# Shaping a nanobody against RsfS

## The starting design

The target is the bacterial ribosomal silencing factor RsfS, and the binder is a 122-residue nanobody. Nothing here is measured experimentally: all structures and binding effects are computed predictions.

Target sequence: MLEGYELAKKITELMLEKKAFDIKIIDLKGQNSSFDFFVLATGSVDQHIKTIADFVAKALSKLGVKPAGSEGKSNLNWVLLDYSEVIVHIFDPESREFYKLEKLFDDCVIEDIEEPEIA

Starting binder: QVQLQESGGGLVQAGDSLRLSCTTSGSTFNDLSFGWFRQAPGEEREFGASISRLGIPLYADSVKGRFTISRDNAKNTVYLQMNSLKAEDTAVYYCAASSIPIVYLVEGADYWGQGTQVTVSS

Structure prediction before any mutation:
């Protein structure tokens, strides 16, 4: 079953396929008993954010992983996808900078996900 | 227009528990995220806890493990269960609501209640 860190990593791979940027995994284990990871990403405009969110949801559904819910799809400034152990946050650039969600977790392990380069 | 009403504040002793409530007027409760912020005299208003529309909670480090935020959509009410209260928890507690998924910044809140005083004595 795809879960935990493996699920978080899979989500980041899917996001990269759709050119999301500023992708981070925040390890919340020991901070909160309800979920283990946040995955943060930025999309350039509302349609790009929608594309990223829809692609992630569709790809995970084909792997048998369904979300418990989603938020923010009407405004597309900050979309939240709830995969229980992993909570996905997709921002536009202005909202990413304004809210600075990762600052709330500056004592957590944060993994920066970089675009693959030619190895 | 969203109106928020806090209740449940009061005077308690250190180590006691209190439960705050925040009730929303109108039919928009299910579309909002909520947060509890607090302000001690002479201090800036600070984040305490938040809960998303879907029930996802976040806590400030200062209250983590002692406070629990929850929501009851049938009663249009958000709760803050405060356990193991300390003198440093003394503040006016404000309920906030927002259309963004998680409200943890004062600047992110769209609506505020009038506040309820919590005083913790030794």
């Amino acid at each position: 079953m795809l879960e935990g860190y493996e699920l978080a990593k899979k989500i980041t791979e899917l996001m990269l396929e759709k050119k999301a940027f500023d992708i981070k995994i925040i390890d919340l284990k020991g901070q909160n008993s309800s979920f283990d990871f946040f995955v943060l990403a930025t999309g350039s405009v509302d349609q790009h954010i929608k594309t990223i969110a829809d692609f992630v949801a569709k790809a995970l559904s084909k792997l048998g992983v369904k979300p418990a819910g989603s938020e923010g799809k009407s405004n597309l400034n900050w979309v939240l996808l709830d995969y229980s152990e992993v909570i996905v946050h997709i921002f536009d650039p202005e909202s990413r900078e304004f809210y600075k969600l990762e600052k709330l977790f500056d004592d957590c392990v944060i993994e920066d996900i970089e675009e693959p380069e030619i190895a | 227009q969203v109106q928020l009403q806090e209740s449940g504040g009061g005077l308690v002793q250190a180590g006691d528990s209190l439960r705050l409530s925040c009730t929303t007027s109108g039919s928009t409760f299910n579309d909002l995220s909520f947060g509890w912020f607090r302000q001690a005299p002479g201090e800036e208003r600070e984040f305490g806890a938040s809960i998303s529309r879907l029930g996802i909670p976040l806590y400030a480090d200062s209250v983590k493990g002692r406070f629990t935020i929850s929501r009851d959509n049938a009663k249009n009410t958000v709760y803050l269960q405060m356990n193991s209260l300390k003198a440093e928890d003394t503040a006016v507690y404000y309920c906030a609501a927002s259309s963004i998924p998680i409200v943890y910044l004062v600047e992110g809140a769209d609506y505020w209640g009038q506040g309820t005083q919590v005083t913790v004595s030794s």

Numbering runs sequentially along each chain, not by an antibody scheme. The binder's CDR2 loop gathers around target E71 and reaches a hydrophobic patch that includes F35, L80 and I87. Its CDR3 loop lies against target W78 and the helical residues F98, Y99, L101 and L104. Every mutation is made in the binder, and each variant is built on and compared with the running best, initially this design.

## I to D at position 100, Y to F at position 104

In CDR3, I100 rests against target W78 and Y99. Binder Y104 touches target Y99, L101 and L104 and hydrogen-bonds to the backbone of Y99 and L101.

Q: Is the predicted effect on affinity enhancing, neutral or detrimental?

A: Strongly detrimental, so the starting design stays. No reliable binding pose emerges, which leaves no contacts to explain the loss or to single out either mutation.

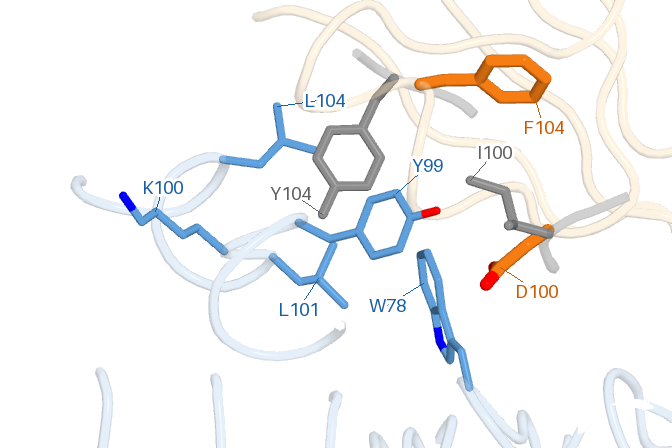
Y to F at position 104 and I to D at position 100, overlaid on the earlier pose near target W78, Y99 and L101, with old side chains gray, new ones orange and target residues blue. The close-ups each come from a single predicted structure, whose polar contacts are dashed; the text counts only contacts that most of the models share.

## R to Q at position 53, L to I at position 58, I to D at position 100

In CDR2, R53 contacts target E71 and hydrogen-bonds to the S70 backbone, while L58 touches target L104 and F105. I100 sits against target W78 and Y99.

Q: Do these mutations compromise recognition of the target?

A: No, predicted recognition improves, and this becomes the running best. Q53 keeps the E71 contacts but loses the S70 bond, and I58 meets target F38 and F105. D100 retains its neighbours and adds hydrogen bonds to target N77 and Y99. These bonds may help, though the three mutations are not tested separately.

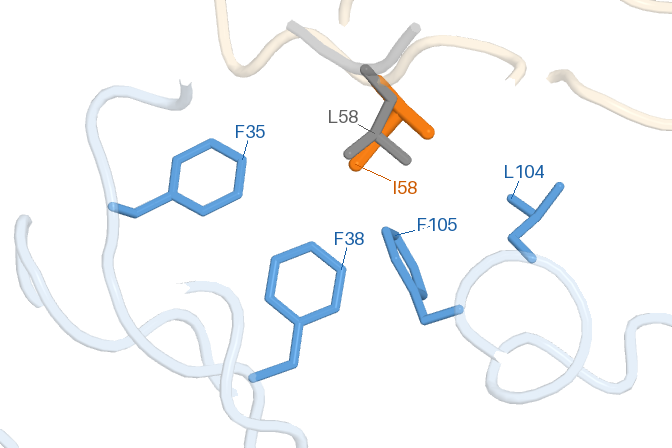
L to I at position 58, beside target F35, F38, L104 and F105.

## S to Q at position 52, E to R at position 107, G to A at position 108

S52 in CDR2 hydrogen-bonds to target E71. In CDR3, E107 leans on target F98, and G108 grazes F98 and Y99.

Q: Does this variant improve complementarity at the interface?

A: No, predicted binding worsens sharply, and the variant is dropped. It has no trustworthy pose, so crowding at position 52 and charge reversal at 107 are only possible causes.

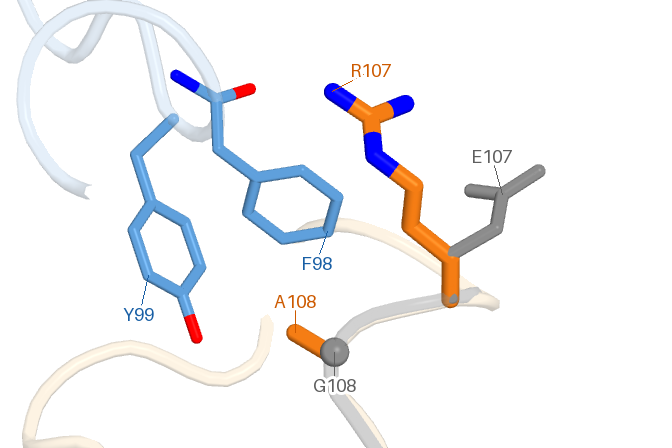
E to R at position 107 and G to A at position 108, overlaid on the earlier pose near target F98 and Y99.

## S to H at position 52, E to Y at position 107

The small S52 bonds to target E71, and E107 touches target F98.

Q: Does binding survive these mutations intact?

A: No, it is predicted to weaken greatly, and the running best stands. The binder cannot be placed with confidence. One of the new rings may not fit, but no contacts are available to confirm this.

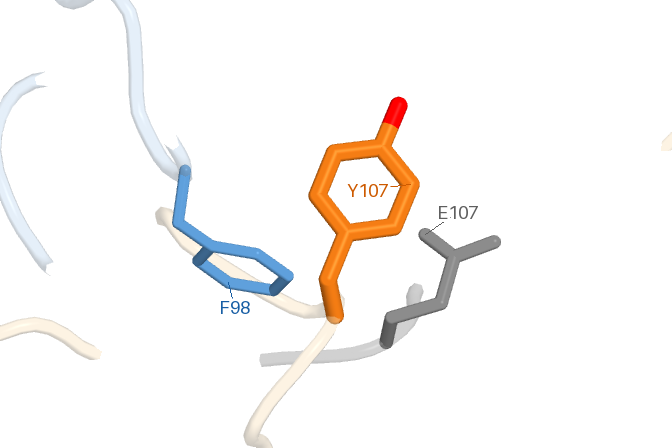
E to Y at position 107, overlaid on the earlier pose beside target F98.

## S to N at position 33

S33 lies in CDR1 and makes no steady contact with the target.

Q: Does this variant hold on to the target more tightly?

A: Seemingly yes, by prediction, and it becomes the running best. N33 only brushes target E71. Elsewhere, binder I58 gains contact with target F35 and binder I102 with target L101, while binder Y104 leaves target W78. The benefit may therefore be indirect, through a resettling of the loops.

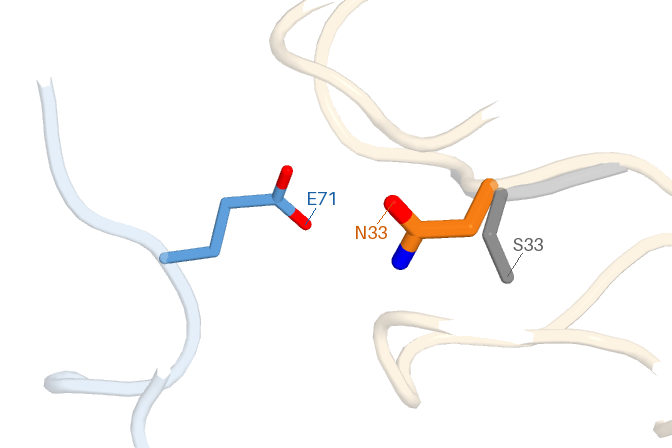
S to N at position 33, near target E71.

## L to A at position 54, Y to V at position 104, E to L at position 107

L54 in CDR2 covers target G69, S70 and E71, and its backbone bonds to E71. Binder Y104 contacts target Y99, L101 and L104 and bonds to the Y99 backbone. E107 touches target F98.

Q: Do these mutations disrupt association with the target?

A: Yes, predicted association is severely disrupted, and the variant is discarded. No credible pose is found. Shrinking positions 54 and 104 plausibly removes useful hydrophobic surface, although position 107 could also matter.

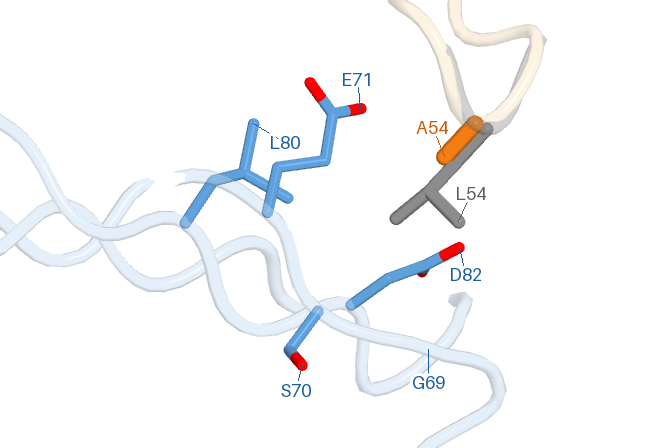
L to A at position 54, overlaid on the earlier pose near target G69, S70 and E71.

## D to L at position 100, G to M at position 108

D100 touches target W78 and Y99 and hydrogen-bonds to N77 and Y99. G108 lies just within reach of target F98 and Y99.

Q: Is the predicted effect on affinity enhancing, neutral or detrimental?

A: Detrimental, so the running best is unchanged. Both L100 and M108 nestle against target W78 and Y99, but the aspartate's hydrogen bonds vanish and binder L105 loses target F98. The extra nonpolar contact apparently fails to make up for these losses.

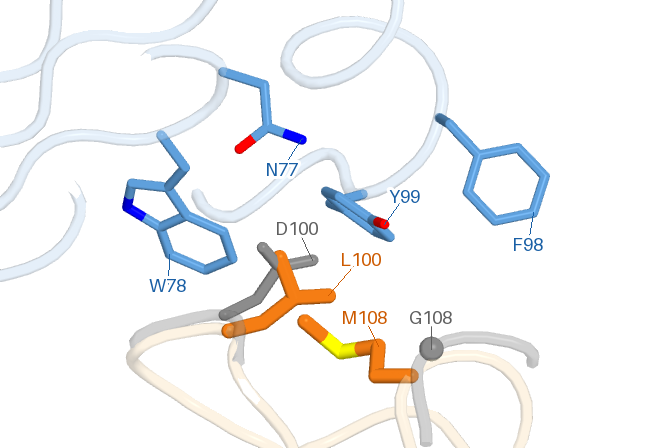
D to L at position 100 and G to M at position 108, among target N77, W78, F98 and Y99.

## S to K at position 52, G to I at position 108

S52 supplies a hydrogen bond to target E71, while G108 skims target F98 and Y99.

Q: Do these mutations compromise recognition?

A: Yes, predicted recognition is badly compromised, and neither is kept. No dependable pose results. Lysine could in principle pair with target E71, but both new side chains are much larger and may lack room.

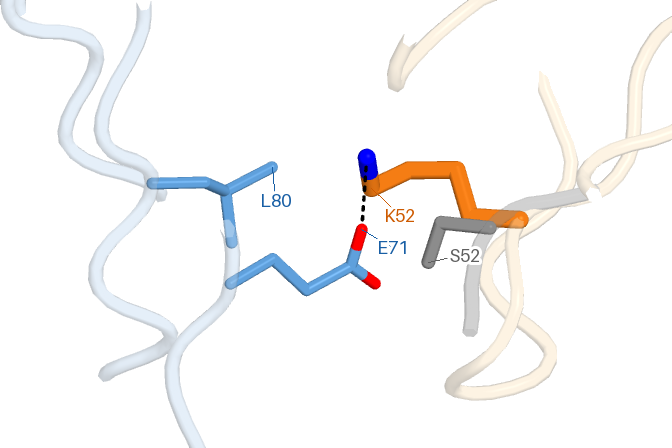
S to K at position 52, near target E71 and L80.

## L to Q at position 105

Binder L105, in CDR3, lies against the aromatic target residues F98 and Y99.

Q: Does this mutation improve complementarity?

A: No, predicted binding becomes far worse, and leucine stays. Q105 hydrogen-bonds to the backbone of target F98 and Y99 and still rests on Y99, but no longer on F98. As the only mutation here, it suggests that hydrophobic cover of these rings is worth more than the added polar bonds.

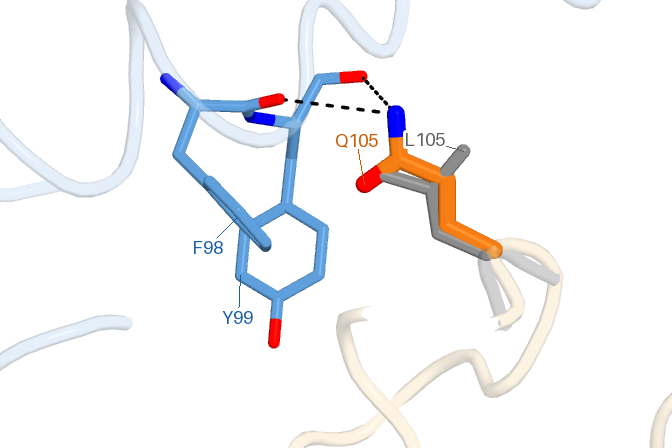
L to Q at position 105, beside target F98 and Y99.

## Y to F at position 104, V to P at position 106

Binder Y104 touches target Y99, L101 and L104 and bonds to the Y99 backbone. V106, also in CDR3, has no lasting target contact.

Q: Does binding survive these mutations intact?

A: Yes, and it is predicted to improve, giving a new running best. F104 loses the hydrogen bond but keeps the same neighbours, so the ring seems to matter more than the hydroxyl. P106 remains off the target and may stiffen the loop; either mutation could supply the gain. D100 and F104, which fare poorly together in the starting design, now coexist, so the surrounding sequence appears to matter.

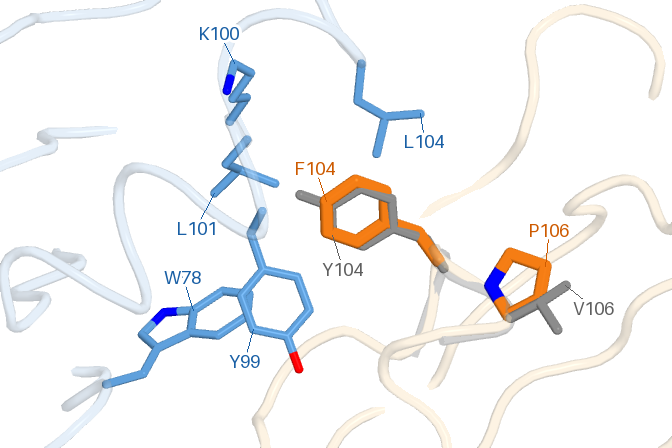
Y to F at position 104 and V to P at position 106, near target Y99, L101 and L104.

## S to R at position 52, D to M at position 100, F to M at position 104

S52 bonds to target E71. D100 bonds to target N77 and Y99 and touches W78, and binder F104 contacts target Y99, L101 and L104.

Q: Does this variant hold on more tightly?

A: Seemingly not; its predicted grip loosens greatly, and it is set aside. R52 forms a salt bridge with target E71, bonds to the W78 backbone and touches W78 and L80. But the pose shifts, M100 hardly reaches target Y99, and M104 retains only target L104.

Binder P101 gains target Y99, while binder F47, I56 and I58 lose target L104, D82 and F105, respectively. The salt bridge apparently cannot offset such widespread losses.

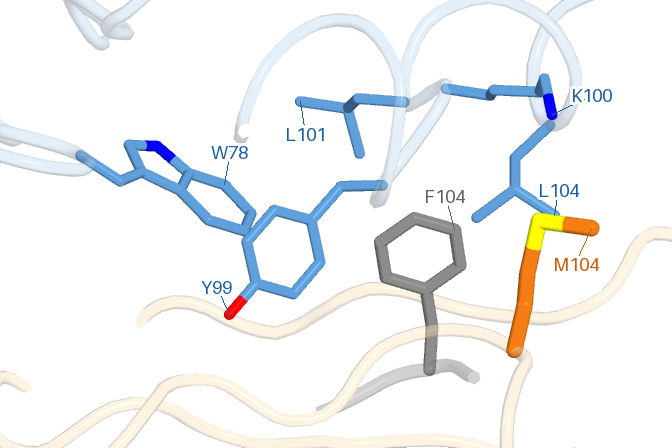
F to M at position 104, near target Y99, L101 and L104.

## S to L at position 98, L to A at position 105

In CDR3, binder S98 only grazes target Y99, whereas L105 covers target F98 and Y99.

Q: Do these mutations disrupt association?

A: Yes, heavily in the prediction, so the running best remains. No convincing pose forms. Alanine probably leaves the rings uncovered, consistent with the glutamine variant, but the added bulk at position 98 may contribute.

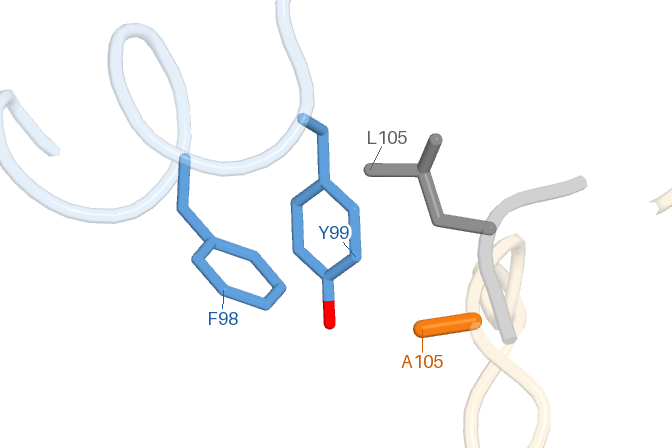
L to A at position 105, beside target F98 and Y99.

## P to F at position 101, L to R at position 105

P101 in CDR3 fits against target W78 and L80, and binder L105 against target F98 and Y99.

Q: Is the predicted effect on affinity enhancing, neutral or detrimental?

A: Strongly detrimental, and the variant is dropped. With the pose uncertain, the cause is too. Replacing proline may reshape the loop, and arginine brings charge to a site that seems to prefer leucine.

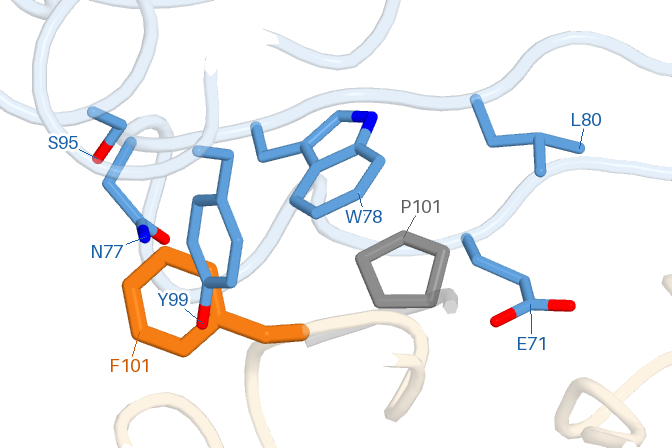
P to F at position 101, overlaid on the earlier pose near target W78, L80 and Y99.

## S to L at position 52, G to A at position 108

S52 hydrogen-bonds to target E71, and G108 makes glancing contact with target F98 and Y99.

Q: Do these mutations compromise recognition?

A: Yes, predicted recognition suffers greatly, and the running best holds. L52 touches target E71 and L80 without the hydrogen bond, and A108 settles against target F98 and Y99. Binder I58 loses target F38 and F105, and D100 loses its bond to target N77. The added bulk may unseat these other contacts.

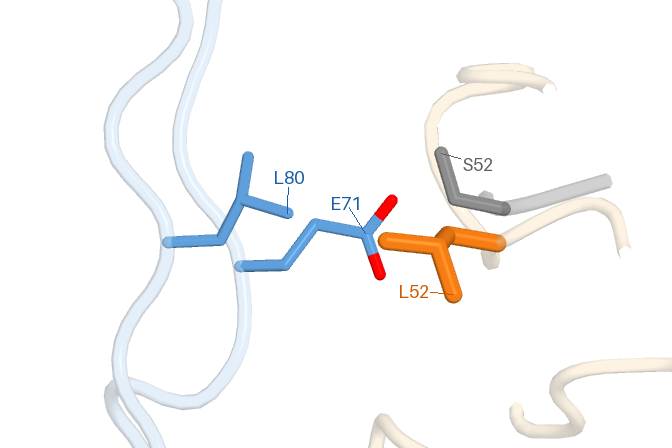
S to L at position 52, beside target E71 and L80.

## D to I at position 100, G to A at position 108

D100 bonds to target N77 and Y99 while touching W78 and Y99. G108 sits at the fringe of target F98 and Y99.

Q: Does this variant improve complementarity?

A: No, predicted binding worsens, and it is not kept. I100 still touches target W78 and Y99 but forms no hydrogen bonds. A108 meets target Y99, and binder E107 loses target F98. This echoes the leucine variant and suggests a preference for aspartate, though both variants also enlarge position 108.

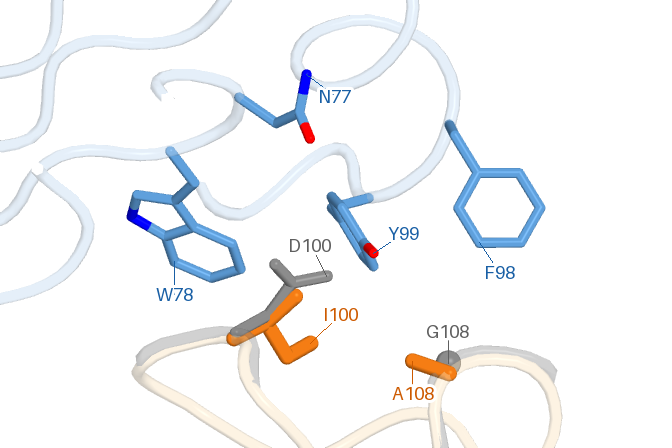
D to I at position 100 and G to A at position 108, among target N77, W78, F98 and Y99.

## The overall best design

The best design carries N33, Q53, I58, D100, F104 and P106. It is predicted to bind far better than the start, with a confidently modelled interface.

Final binder: QVQLQESGGGLVQAGDSLRLSCTTSGSTFNDLNFGWFRQAPGEEREFGASISQLGIPIYADSVKGRFTISRDNAKNTVYLQMNSLKAEDTAVYYCAASSDPIVFLPEGADYWGQGTQVTVSS

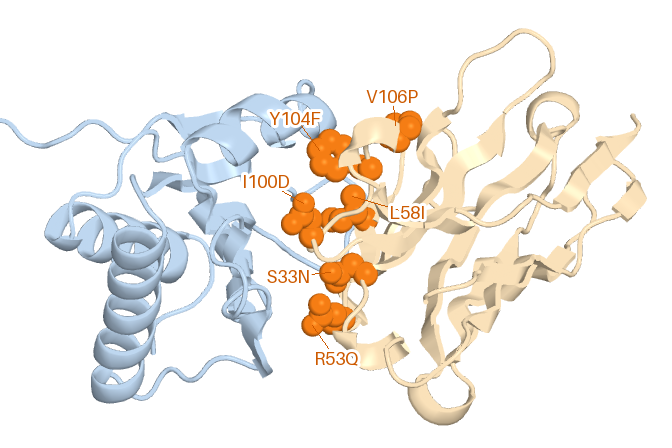
The whole final complex, with the target pale blue, the binder pale orange and side chains that differ from the start as orange spheres.

## What this target wants

Around target E71, the predictions favor a small hydrogen-bonding serine at binder position 52, backed by the backbone bonds of Q53 and L54. Binder I56 and I58 supply hydrophobic contact with target F35, F38, L80, I87 and F105. The CDR3 residues of the best design are aspartate at 100 for target N77 and Y99, nonpolar P101 and I102 against target W78, an aromatic ring at 104, and leucine at 105 over target F98 and Y99. They also favor N33 at the edge of the interface.

The clearest thing to avoid is trading binder L105 for a polar residue such as glutamine. The predictions also disfavor enlarging positions 52 or 108, removing the ring at 104 and replacing E107, although these changes always come with other mutations. Here, new contacts tend not to pay when they cost existing ones.